# Side-chain replacements in a minibinder against a phage associated protein

Target, a phage associated protein: MSRKKEVLAYIRKNPGCTATAVANEVFGKWRWSGWIFARNDIGALCDEGLVGERFYRGVSVFYPVEVKEAV

Starting minibinder: SEAERNAAILRALKQIFERITRKYLRIARRRGMSLREAPNLALRQMSAYVRVVKENSSVSDHDLDRVIDQVEPEWHRLQ

This is the structural model for those sequences.
């Protein structure tokens, strides 16, 4: 599980992307393992509050949550 | 031992993934569903198992990668 930072950077540059886009562009894999690892990293980022999941026409799309200093 | 436990986990995981793969590929072929839609359902189910295994064992990403590759259908058979 070593690609969370790269996944977050990709989502920040490409708001509204799909898990397939992350798998192809960050993991360089068109194989099922690339998608599974990408989805788990995205899930972890969502759990940490750094990425938001929305549904668009039945497909999950991912947006960066605004980076902010906790106050 | 931990190595024996991990091997057992990987064997069980492979069997589970084979069942998931066959189920959704059969559905895709029967219903004319796109190969993108059926793999997405299978991949979501498989990803949940991978998350649990990684949280509860020392199974490596390399071994998980191999198991997933072993159950992924050859693309020419899907066409």
């Amino acid at each position: 599980m070593s690609r969370k930072k790269e996944v977050l950077a990709y989502i920040r540059k490409n708001p509204g992307c799909t898990a397939t886009a992350v798998a192809n562009e960050v993991f360089g894999k068109w194989r099922w393992s690339g998608w599974i690892f990408a989805r788990n990293d995205i899930g972890a980022l969502c759990d940490e509050g750094l990425v938001g999941e929305r549904f668009y026409r039945g497909v999950s799309v991912f947006y960066p949550v605004e980076v902010k200093e906790a106050v | 031992s931990e190595a024996e436990r991990n091997a057992a986990i990987l064997r069980a995981l492979k069997q589970i993934f084979e069942r998931i793969t066959r189920k959704y590929l059969r559905i895709a072929r029967r219903r004319g569903m796109s190969l993108r839609e059926a793999p997405n359902l299978a991949l979501r189910q498989m990803s949940a198992y991978v998350r649990v295994v990684k949280e509860n064992s020392s199974v490596s990403d390399h071994d998980l990668d191999r198991v997933i590759d072993q159950v992924e259908p050859e693309w020419h058979r899907l066409q």

All structures and effects here came from comparing computed models of the interface, and none was measured.

## Trial 1: P to N at position 73

The binder's P73, in helix 3, had no steady contact with the target. Replacing it with asparagine was predicted to diminish binding, so the starting design remained the incumbent, the best so far. The variant could not be placed reliably on the target. Proline may have shaped the helix in a useful way, but the contacts offered no explanation.

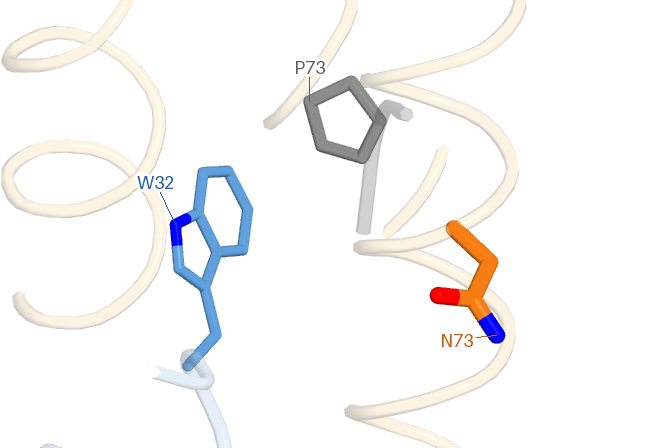
P to N at position 73, overlaid on the earlier pose near target W32, with the old side chain gray, the new one orange and the target blue. These views use one predicted model apiece and draw its polar contacts as dashes; the description keeps to bonds found in a majority of the models.

## Trial 2: D to F at position 65

In helix 3, D65 formed a salt bridge with target R31, hydrogen-bonded to S33 and lay against F37. Phenylalanine here came out behind in the prediction. No dependable binding arrangement emerged, possibly because a rigid ring was hard to fit into this partly polar site.

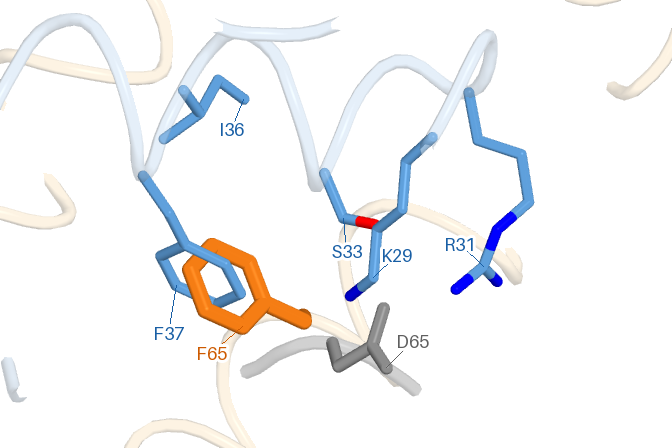
D to F at position 65, overlaid on the earlier pose with target K29, R31, S33, I36 and F37.

## Trial 3: I to M at position 68

I68, also in helix 3, rested against target W32, S33 and I36. The methionine replacement was computed to be unfavorable, and the binder's placement became uncertain. Both residues are hydrophobic, so the site probably preferred the compact, branched shape of isoleucine to a longer, flexible chain.

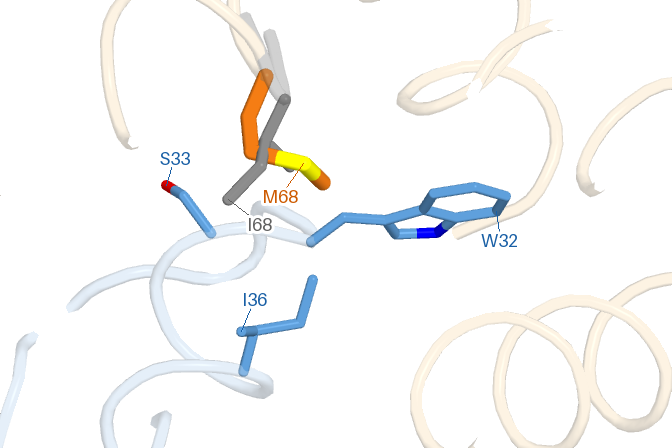
I to M at position 68, overlaid on the earlier pose with target W32, S33 and I36.

## Trial 4: P to R at position 39

The binder's P39, in helix 2, sat against target W32. With arginine there, the design was predicted to bind worse and had no well-defined position on the target. A positive charge may have been unwelcome so near target R31.

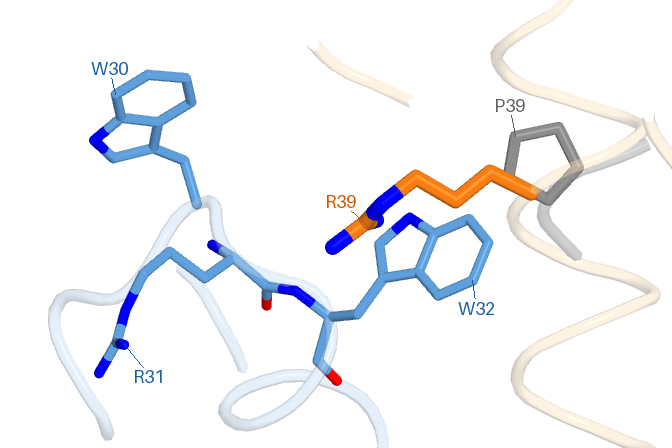
P to R at position 39, overlaid on the earlier pose with target W30, R31 and W32.

## Trial 5: K to G at position 54

K54, in helix 2, only grazed target M1. The glycine variant came out far behind in the prediction, with no trustworthy model of the complex. So faint a contact seemed unlikely to account for the loss. Glycine makes a backbone more flexible and may have weakened the helix.

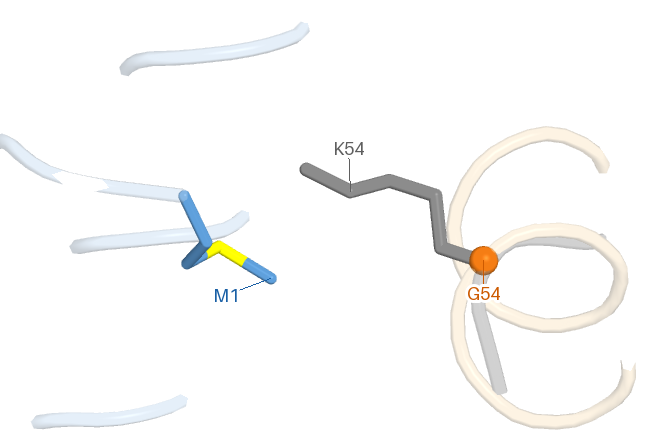
K to G at position 54, overlaid on the earlier pose with target M1.

## Trial 6: K to R at position 54

The same lysine, with its marginal contact to target M1, was next replaced by arginine. This was predicted to boost binding, and the variant became the incumbent. R54 lay against target F37, while the binder's D61 gained packing against target M1. Arginine kept the charge but added a flat guanidinium group, which probably suited the aromatic ring.

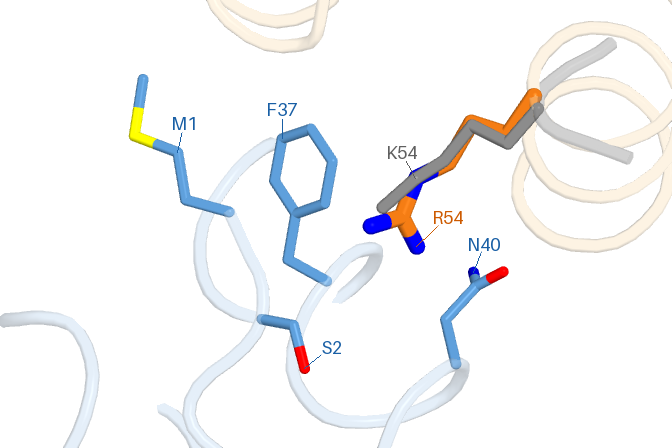
K to R at position 54, with target M1, S2, F37 and N40.

## Trial 7: N to M at position 40

The binder's N40, in helix 2, made no lasting contact with the target. Methionine was computed to be unfavorable here, and the incumbent stood. M40 found no steady partner either, and the binder sat differently on the target. A hydrophobic side chain with nothing to cover may have offered little in this setting.

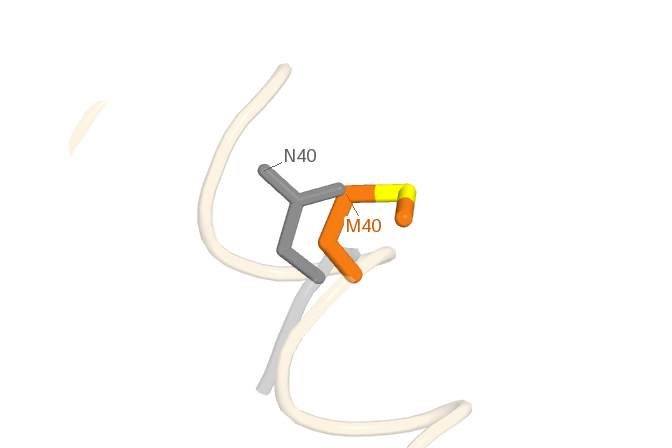
N to M at position 40, with the old binder overlaid on the new pose and no target residue near enough to draw.

## Trial 8: S to V at position 47

In the incumbent, S47 of helix 2 fitted against target I36 and R39. Valine was predicted to diminish binding greatly. V47 held no steady contact, the binder's R54 left target F37, and its D65 lost the salt bridge to target R31. A branched side chain was plausibly too bulky where the helix approached the target closely.

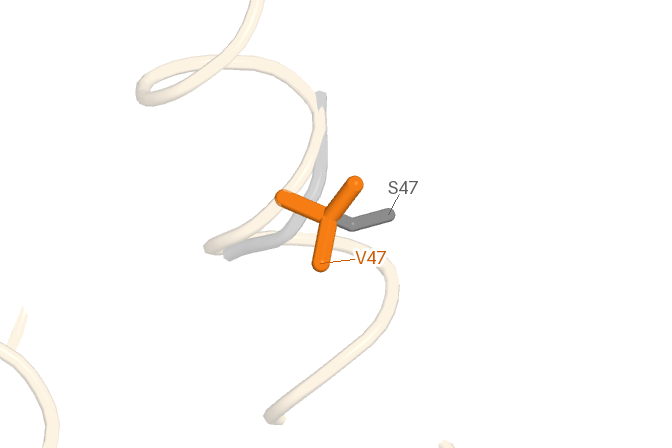
S to V at position 47, with the old binder overlaid on the new pose and no target residue within drawing range.

## Trial 9: D to A at position 65

D65 now touched target M1 and F37, besides its salt bridge to R31 and hydrogen bond to S33. The alanine variant came out behind in the prediction. A65 kept only the F37 contact, although the binder's D69 picked up hydrogen bonds to target S33. A methyl group may have been too small to fill the site and could offer no polar interactions.

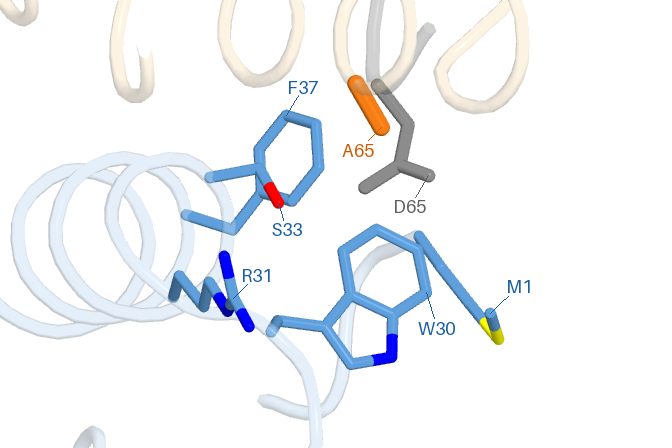
D to A at position 65, with target M1, W30, R31, S33 and F37.

## Trial 10: R to K at position 51

R51, in helix 2, formed a salt bridge with target D47. The design with lysine was predicted to bind worse. K51 had a backbone hydrogen bond with target N40 but no bridge to D47, while a new bridge joined binder R44 to target E53. Charge alone was apparently insufficient, and pairing with D47 may have required arginine's reach and forked tip.

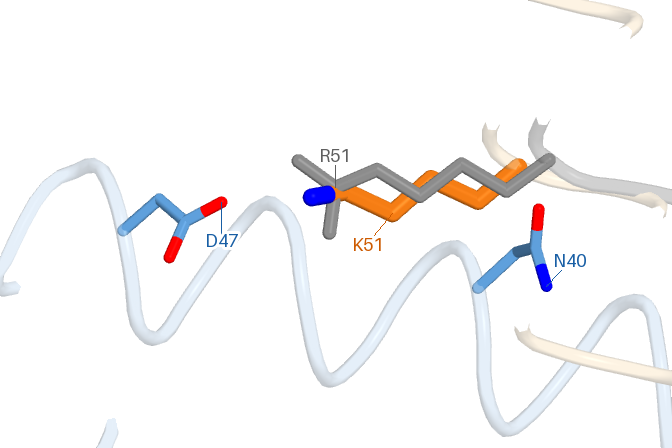
R to K at position 51, with target N40 and D47.

## Trial 11: L to V at position 43

L43, in helix 2, nestled among target W32, W35 and I36. Shortening it to valine was computed to be highly unfavorable. V43 touched the same residues, so a change of partners could not explain the result. Valine probably filled the space less fully, and it is also less suited to helices than leucine.

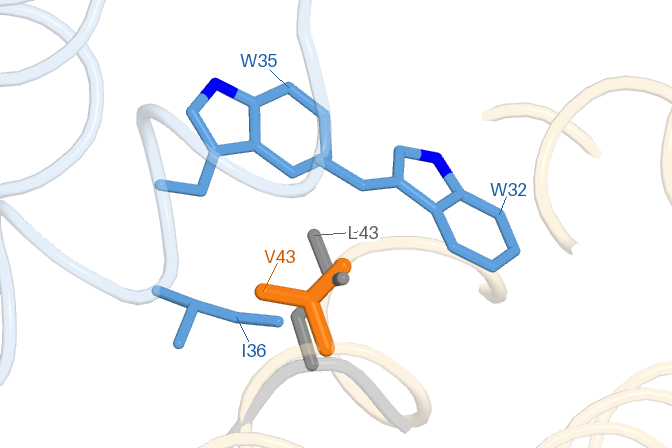
L to V at position 43, with target W32, W35 and I36.

## Trial 12: M to F at position 46

One helical turn along, M46 pressed against target W32 and I36. The phenylalanine variant came out far behind in the prediction. The binder adopted another pose, in which F46 had no stable contact. The rigid ring likely could not fit a space to which methionine could adapt.

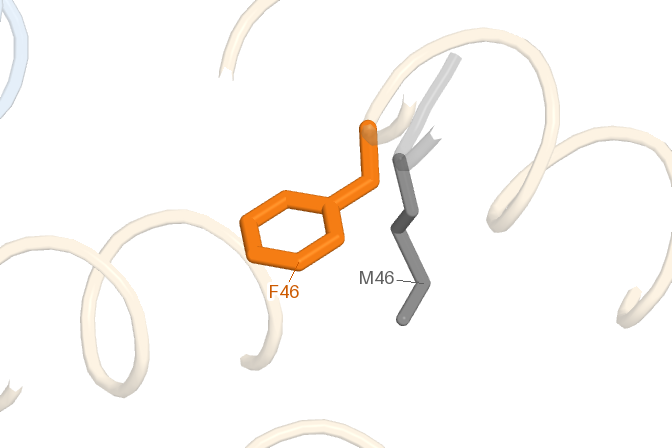
M to F at position 46, with the old binder overlaid on the new pose and no target residue close enough to show.

## Trial 13: R to M at position 54

The incumbent's R54 leaned on target F37. Replacing it with methionine was predicted to diminish binding sharply. M54 merely brushed target N40, and a salt bridge from binder R44 to target E53 appeared without making up the loss. Together with the lysine and glycine results, this suggested that arginine's long reach and flat end mattered for engaging F37.

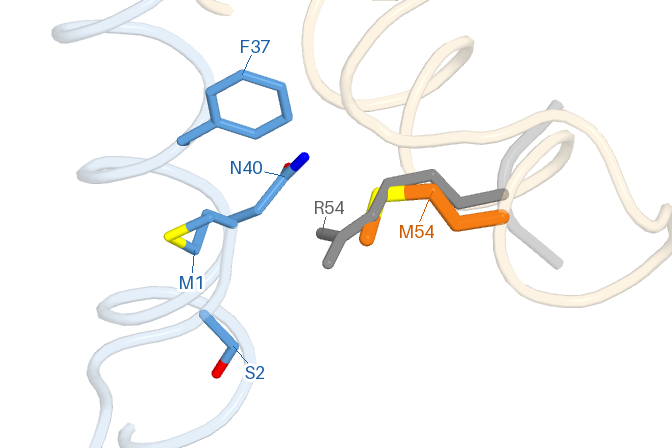
R to M at position 54, with target M1, S2, F37 and N40.

## Trial 14: H to E at position 62

H62, in helix 3, made only glancing contact with target M1. Glutamate came out ahead in the prediction and joined R54 in the incumbent. E62 touched M1 just as lightly, so the contacts did not explain the gain. One possibility was a longer-range attraction to the target's positively charged amino-terminal region.

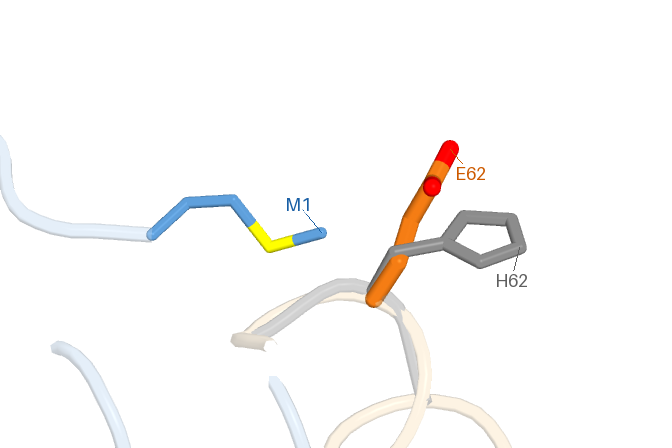
H to E at position 62, with target M1.

## Trial 15: P to M at position 39

In this incumbent, P39 scarcely reached target W32. The methionine replacement was computed to be favorable and was carried forward. M39 settled against both W30 and W32 of the target. A flexible, uncharged chain could presumably cover these rings better than proline, without the charge that arginine had brought in trial 4.

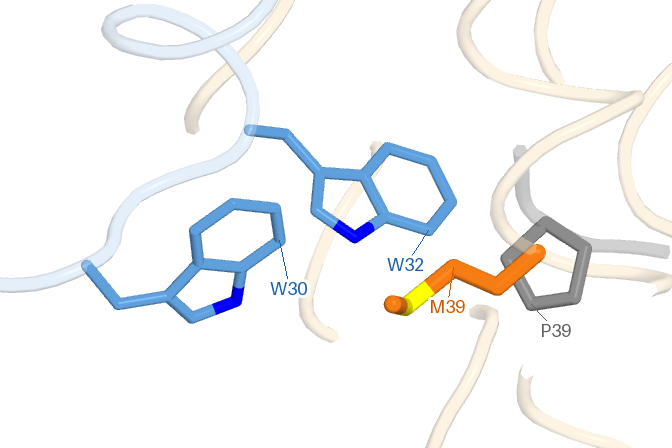
P to M at position 39, with target W30 and W32.

## Trial 16: N to M at position 40

The binder's N40 still lacked a steady partner when methionine was tried again, now alongside M39 and E62. The variant was predicted to bind better and became the incumbent. M40 lay against target W30 and W35, and the binder's R44 gained contacts with target W35 and R39.

The same replacement had been unfavorable in trial 7, so its value depended on the surrounding sequence. Neighboring M39 may have held this part of the helix beside the tryptophans, though no variant separated its influence from that of E62.

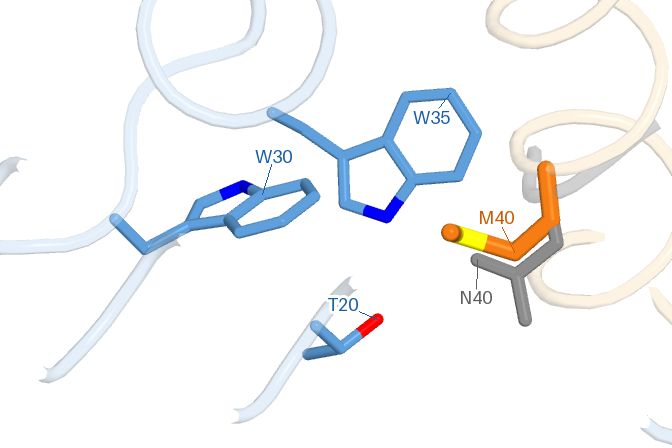
N to M at position 40, with target T20, W30 and W35.

## Trial 17: D to R at position 65

D65 retained its salt bridge with target R31 and its hydrogen bond to S33. Arginine came out about level in the prediction, and the incumbent kept aspartate. R65 rested on target F37 but put a positive charge near R31, and the binder's R44 lost its packing against target R39. Contact with F37 may have offset the lost polar interactions. The salt bridge from position 65 thus appeared dispensable, at least in this design.

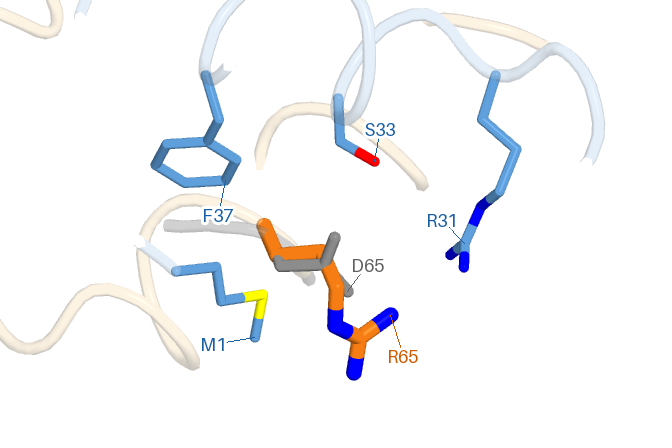
D to R at position 65, with target M1, R31, S33 and F37.

## The final design

The best design was the incumbent from trial 16, which came out far ahead of the start in the prediction. It carried P to M at position 39, N to M at position 40, K to R at position 54 and H to E at position 62, and its interface was modelled with confidence.

Final sequence: SEAERNAAILRALKQIFERITRKYLRIARRRGMSLREAMMLALRQMSAYVRVVRENSSVSDEDLDRVIDQVEPEWHRLQ

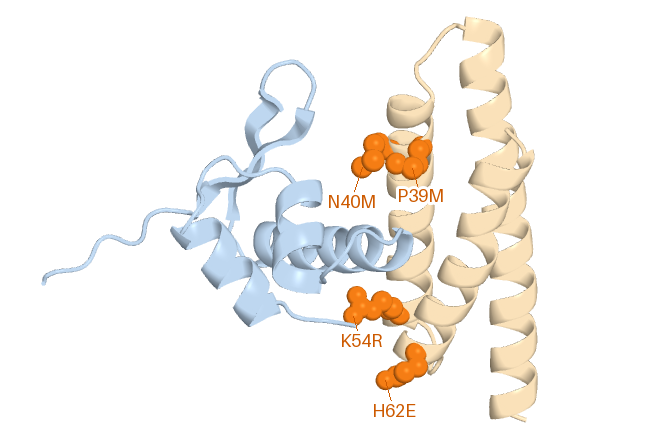
The whole final complex, with the target pale blue, the binder pale orange and the side chains that differ from the start as orange spheres.

## What this target wanted from a binder

The predictions favored well-fitted hydrophobic side chains over the target's W30, W32, W35 and I36. The binder supplied L43, M46 and I68, supported by V50 and W75. Methionines at positions 39 and 40 extended that cover, although M40 helped only once M39 and E62 were present. At position 47, small serine was strongly preferred to valine.

Around this patch, the predictions favored arginine at binder position 51 to pair with target D47, arginine at 54 to lie against target F37, and glutamate at 62 near target M1. The binder's D65 and D69 paired with target R31, and its E72 hydrogen-bonded to the backbone of target W32. Position 65 also tolerated arginine, whereas alanine and phenylalanine fell behind in earlier designs.

The replacements to avoid most, by predicted loss, were valine at binder position 43 or 47, phenylalanine at 46, and glycine or methionine at 54. Arginine at 39, lysine at 51, methionine at 68 and asparagine at 73 were also disfavored. Preserving charge or hydrophobicity was often not enough in these models, which appeared to favor a particular side-chain shape as well.